The target is the thiamine biosynthesis protein ThiS from Planctomycetota: MLSLTINGKKREFAAGLIKATLSSLLDELGINHATIVAEVDGEIIKRQDFDETKLSSGQRIELVRFVGGG

Our starting antibody Fv, with VH and VL each numbered sequentially: VH: QVQLQESGPGLVKPSETLSLTCTVSGFSVSKHRWHWVRQAPGKGLEWLGVILEPTATKYNTPFTSRLTISVDTSKNQFSLKLSSVTAADTAVYYCARLNFYTGTHWGQGTLVTVSS VL: EIVLTQSPDFQSVTPKEKVTITCRASQSVDNKLHWYQQKPDQSPKLLIKHASTLESGIPSRFSGSGSGTDFTLTINSLEAEDAATYYCQQSYKVSSTFGQGTKLEIK

Every structure and every change in binding we discuss is a computed prediction, and none has been measured.

We begin with VH T55I, in CDR-H2, where Thr55 has no lasting contact with the target. The predicted effect is strongly negative, so we keep the starting design. The variant cannot be placed on ThiS with confidence. Isoleucine trades a hydroxyl for hydrocarbon bulk, but the contacts do not explain why that costs so much in this setting.

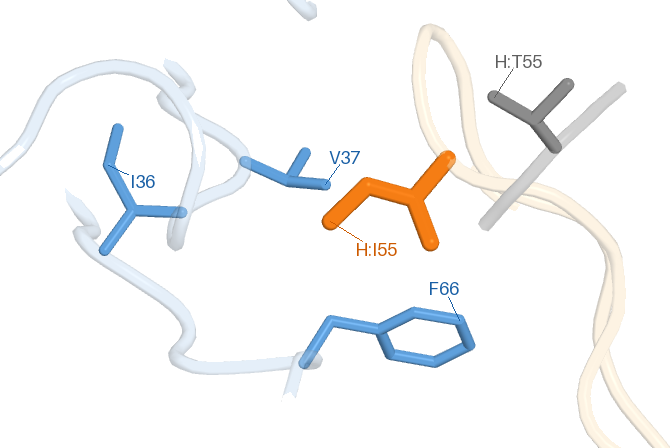
VH T55I is shown with the old side chain in gray, the new one in orange, and target Ile36, Val37 and Phe66 in blue. These views use one predicted model apiece and draw its polar contacts as dashes; the text follows the consensus of the predictions, so the two can differ.

Round two is VH R33K. Arg33, in CDR-H1, forms a salt bridge with target Glu39, which lies on a strand. The variant is predicted to bind far worse, and arginine stays. No reliable complex emerges, even though lysine keeps the charge. Perhaps the site needs arginine's longer reach and its flat guanidinium group, which can engage both oxygens of a carboxylate.

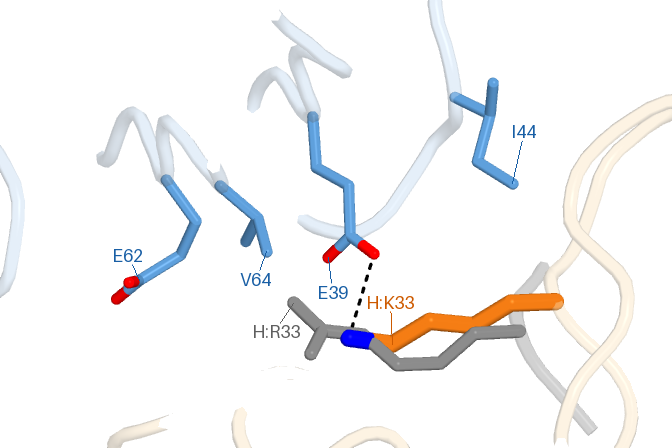
VH R33K is shown with target Glu39, Ile44, Glu62 and Val64.

In the same loop we try VH K31D. Lys31 makes a backbone-to-backbone hydrogen bond with target Ile44. This edit comes out far behind in the prediction and is dropped, leaving no trustworthy structure to inspect. A backbone bond does not itself require lysine, so the positive charge may matter, given that target Glu43 is nearby.

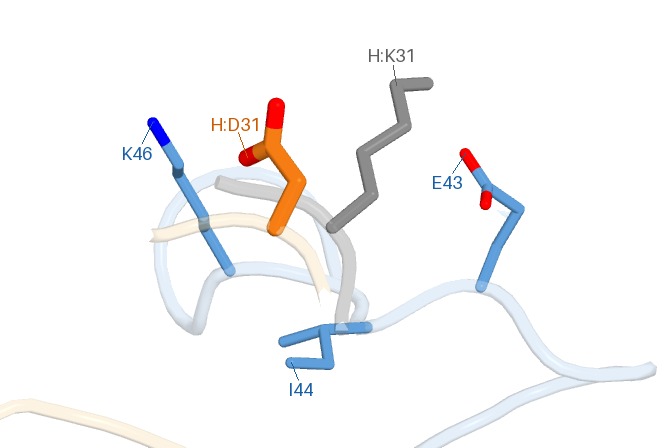
VH K31D appears beside target Glu43, Ile44 and Lys46.

Round four, VH K31V, puts a small, neutral side chain on that same backbone partner of target Ile44. It is predicted to be very harmful, and we keep Lys31. Again the binding mode is uncertain. Repulsion cannot account for valine, which suggests that both edits remove something useful in lysine.

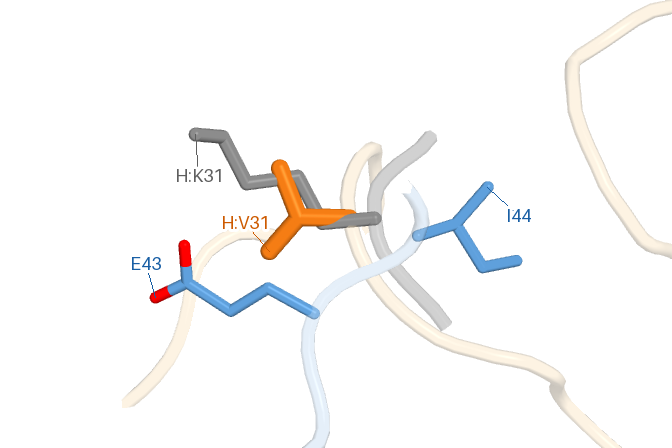
VH K31V appears beside target Glu43 and Ile44.

Now take two edits together, VH H32W and VH Y101L. His32, in CDR-H1, hydrogen-bonds to the backbone of target Gly42, while Tyr101, in CDR-H3, rests against target Arg60 and Glu62. The predicted effect is about neutral, and neither edit is carried forward.

Yet the antibody shifts. Trp32 lies against target Glu39 and the loop from Gly42 to Ile44. Leu101 meets target Glu39, Arg60, Ile61 and Glu62, with a backbone hydrogen bond to Arg60. Elsewhere, VH Arg33 reaches target Ile44, and VH Asn99 and VL Asn31 hydrogen-bond to the target backbone at Gly42 and Asn7, respectively. However, VH Leu52 leaves target Val37, and VH Ala56 leaves target Phe66. The gains and losses plausibly cancel.

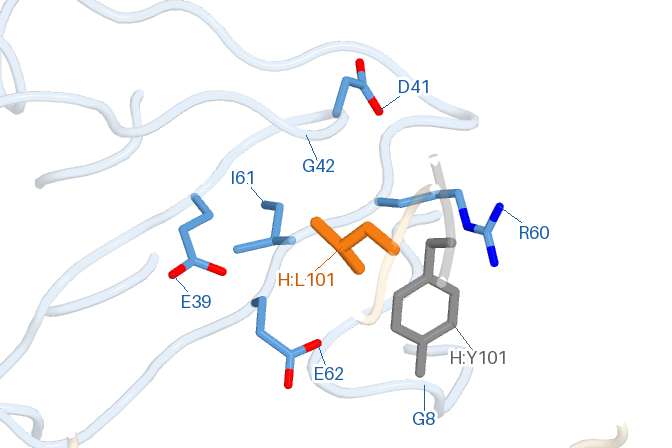
VH Y101L is drawn among target residues including Glu39, Arg60, Ile61 and Glu62.

Round six is VH E53G, in CDR-H2, where Glu53 leans on target Val37. The variant is predicted to bind better and becomes the best design so far. Gly53 only grazes target Ile44, so the benefit probably comes from what is removed. A carboxylate is costly to shield from water, and a valine offers it nothing in return. Glycine may also let the loop settle more comfortably.

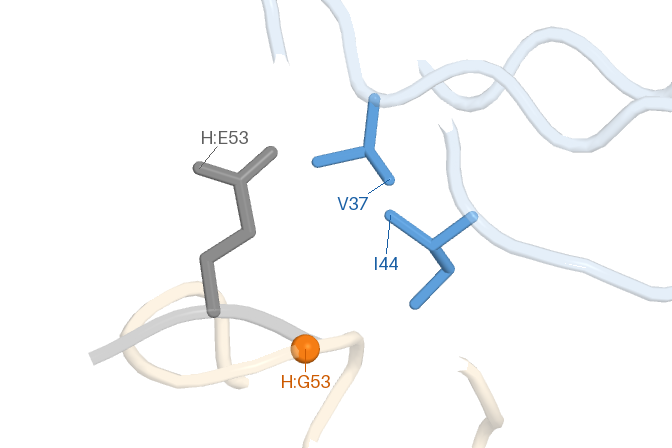
VH E53G is shown with target Val37 and Ile44.

With Gly53 in place, we try VH R33E. Arg33 here both presses against target Glu39 and forms the salt bridge with it. The prediction puts this variant far behind, and we retain arginine. There is no dependable bound structure, but the likely problem is that an attractive pair becomes two negative charges facing each other.

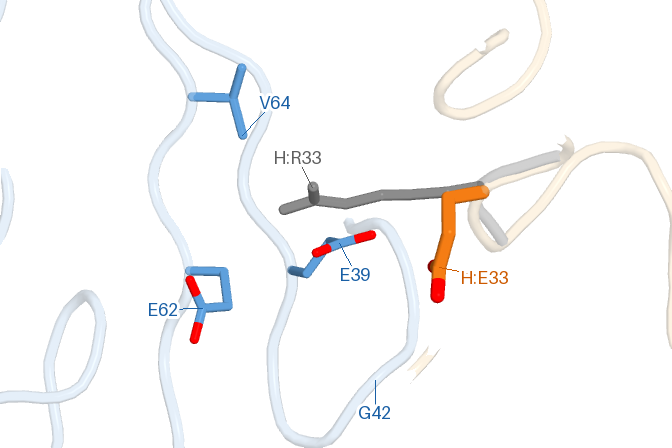
VH R33E is laid onto the earlier design's pose, with target Glu39, Gly42, Glu62 and Val64.

Round eight combines VH S30N and VH A56G. Ser30, in CDR-H1, just brushes target Ile44, and Ala56, in CDR-H2, sits against target Phe66. Together they have a large negative predicted effect, and both are set aside. The complex is too uncertain to interpret. Losing alanine's methyl group against the aromatic ring could be responsible, but we cannot separate the two edits.

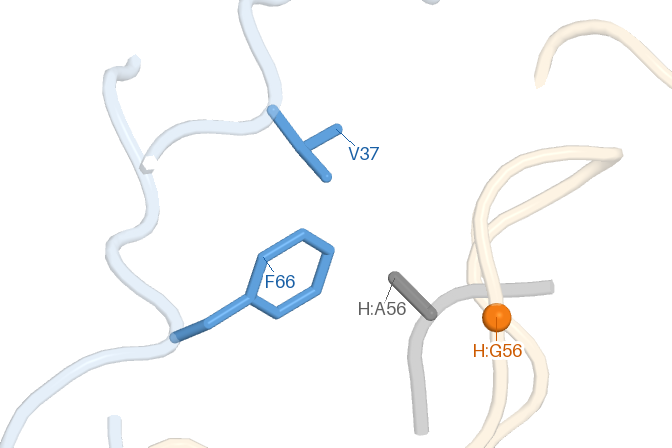
VH A56G is drawn with target Val37 and Phe66.

Next come VH T57Y and VL V94L. Thr57, in CDR-H2, has no consistent target partner, while Val94, in CDR-L3, touches target Val64. The pair is predicted to be harmless but no real help, so the best design so far stands. Tyr57 lies along target Gly68 and Gly69 and hydrogen-bonds to the Gly69 backbone, and Leu94 keeps the Val64 contact. The target's glycine tail is probably flexible, so holding it still may cost about as much as the new contacts provide.

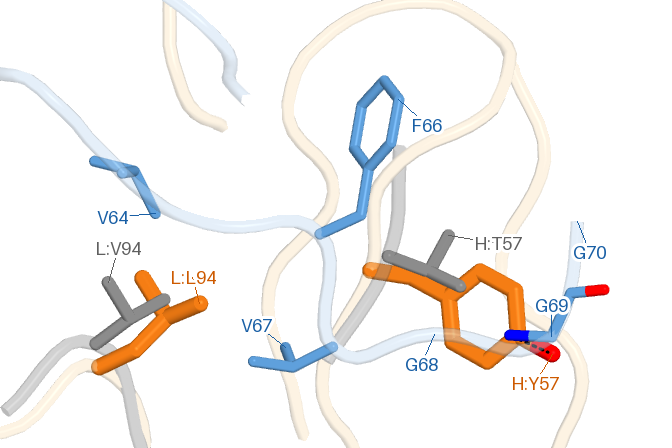
VH T57Y and VL V94L appear with target Val64 and the stretch from Phe66 to Gly70.

Round ten is VH K31Y, which places an aromatic ring on the residue whose backbone pairs with target Ile44. Predicted binding is far worse, and lysine remains. Once more, no convincing placement is found. Acidic, aliphatic and aromatic replacements have all fared alike, consistent with a need for lysine's charge or its long, flexible shape.

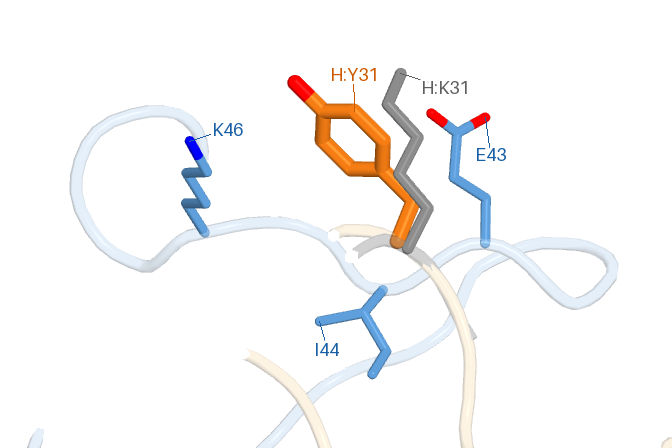
VH K31Y is shown with target Glu43, Ile44 and Lys46.

Back in CDR-H2, consider VH L52F. Leu52 nestles against target Val37 and Val64. This edit is predicted to be helpful, and it joins Gly53 in the best design so far. Phe52 keeps both valines and also reaches target Glu39 and Phe66, while VH His32 picks up a contact with target Glu43. The broader ring seems to cover this largely hydrophobic patch more fully.

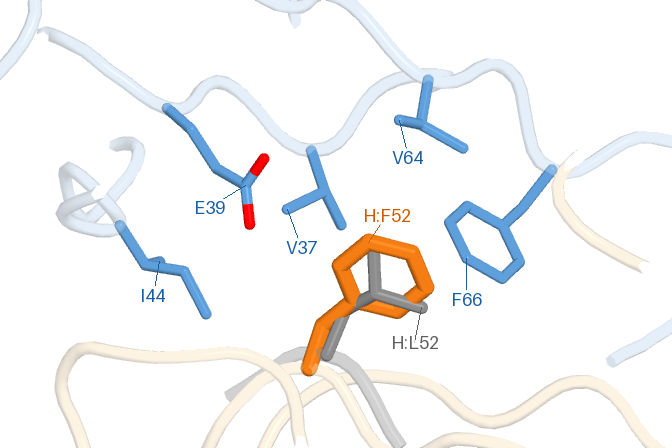
VH L52F is drawn with target Val37, Glu39, Ile44, Val64 and Phe66.

Round twelve is VH S30E, at the serine that only skims target Ile44. It comes out ahead in the prediction, and we carry it forward. Glu30 has the same marginal contact, so the contacts do not explain the gain.

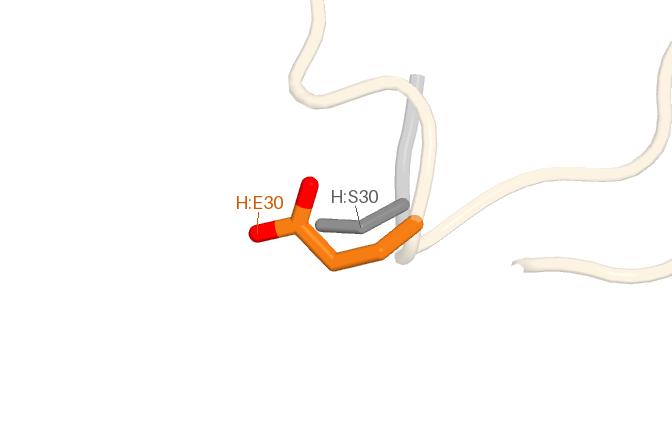
VH S30E is shown with no target residue close enough to be drawn.

Then we have VH F52M. In the best design so far, Phe52 lies against target Val37, Val64 and Phe66. The two versions come out about level in the prediction, and phenylalanine stays. Met52 touches the same residues. Meanwhile, VH Arg33 gains packing against target Glu39 and Val64, and VH Lys31 forms a salt bridge with target Glu43, lending some support to our inference about its charge. Position 52 apparently needs hydrophobic reach more than aromaticity.

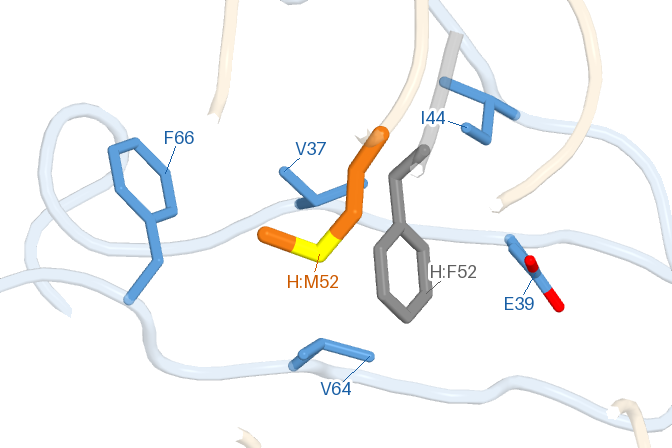
VH F52M appears with target Val37, Glu39, Ile44, Val64 and Phe66.

Round fourteen pairs VH T55I with VL S96T, in CDR-L3. Neither original residue has a steady hold on the target. The predicted effect is positive, and both edits are kept. Ile55 now rests on target Val37, and VL Val94 picks up its contact with target Val64 again, while VL Thr96 still has no regular partner.

Isoleucine against valine is a natural hydrophobic match, but neither edit is isolated here. Remember that VH T55I alone is predicted to be very harmful in the starting design. The difference could come from the neighbouring VH Gly53 and Phe52, from VH Glu30, or from the accompanying VL edit.

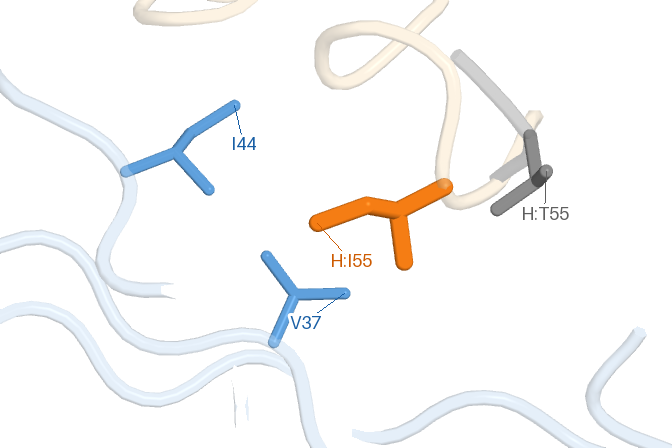
VH T55I is drawn with target Val37 and Ile44.

Round fifteen is VH E30W, where Glu30 makes only glancing contact with target Ile44. Predicted binding is essentially unchanged, so we keep glutamate. Trp30 lies against target Lys46, but that contact, presumably at the exposed rim, seems to offer no net advantage.

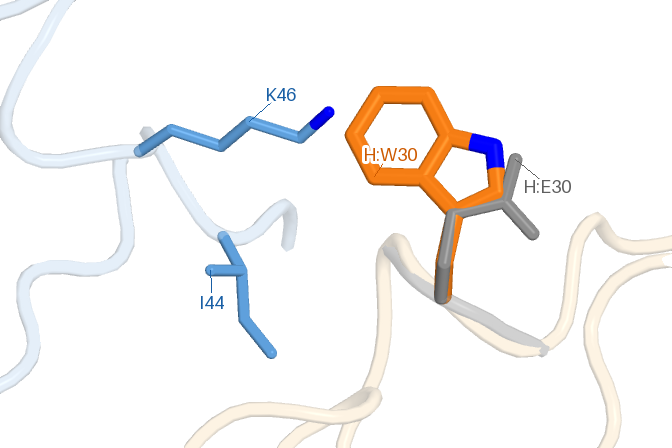
VH E30W is shown beside target Ile44 and Lys46.

The best design overall is the one from round fourteen, predicted to bind far better than the start. It carries VH S30E, L52F, E53G and T55I, together with VL S96T. Its interface is modelled with confidence, and its sequence is: VH: QVQLQESGPGLVKPSETLSLTCTVSGFSVEKHRWHWVRQAPGKGLEWLGVIFGPIATKYNTPFTSRLTISVDTSKNQFSLKLSSVTAADTAVYYCARLNFYTGTHWGQGTLVTVSS VL: EIVLTQSPDFQSVTPKEKVTITCRASQSVDNKLHWYQQKPDQSPKLLIKHASTLESGIPSRFSGSGSGTDFTLTINSLEAEDAATYYCQQSYKVSTTFGQGTKLEIK

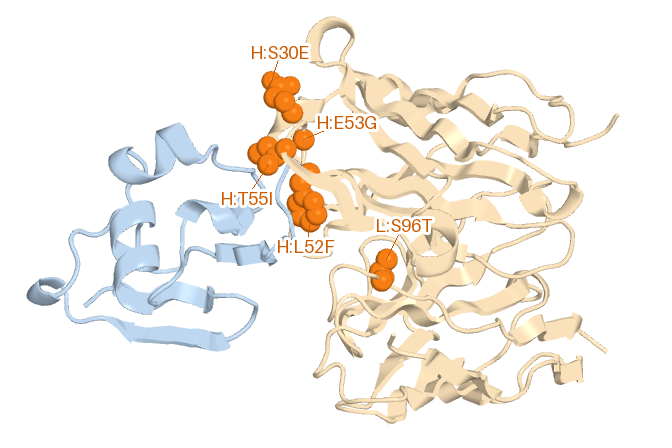
The whole final complex has the target in pale blue, the binder in pale orange, and the side chains that differ from the start as orange spheres.

So what does ThiS want from a binder? Along its acidic strand and loop, the predictions favor VH Arg33 paired with target Glu39, and VH Lys31 bonded through its backbone to target Ile44, with VH His32 holding the backbone of target Gly42. Over the hydrophobic patch of target Val37, Val64 and Phe66, they favor phenylalanine or methionine at VH 52 and glycine at VH 53. In that setting VH Ile55, which arrives with VL Thr96, joins VH Ala56 and VL Val94 in covering the patch. The final model also has VH Tyr101 hydrogen-bonded to target Arg60 and VL Asp30 in a salt bridge with target Lys9, though neither is tested alone.

The predictions argue against replacing VH Lys31 or Arg33, even with lysine for arginine, against an acid at VH 53 beside target Val37, and against combining VH S30N with A56G. They prefer glutamate to serine at VH 30, with tryptophan doing about as well, and show no clear reward for reaching toward the glycine tail. Above all, they favor keeping the basic residues of CDR-H1 while fitting CDR-H2 closely to the hydrophobic patch.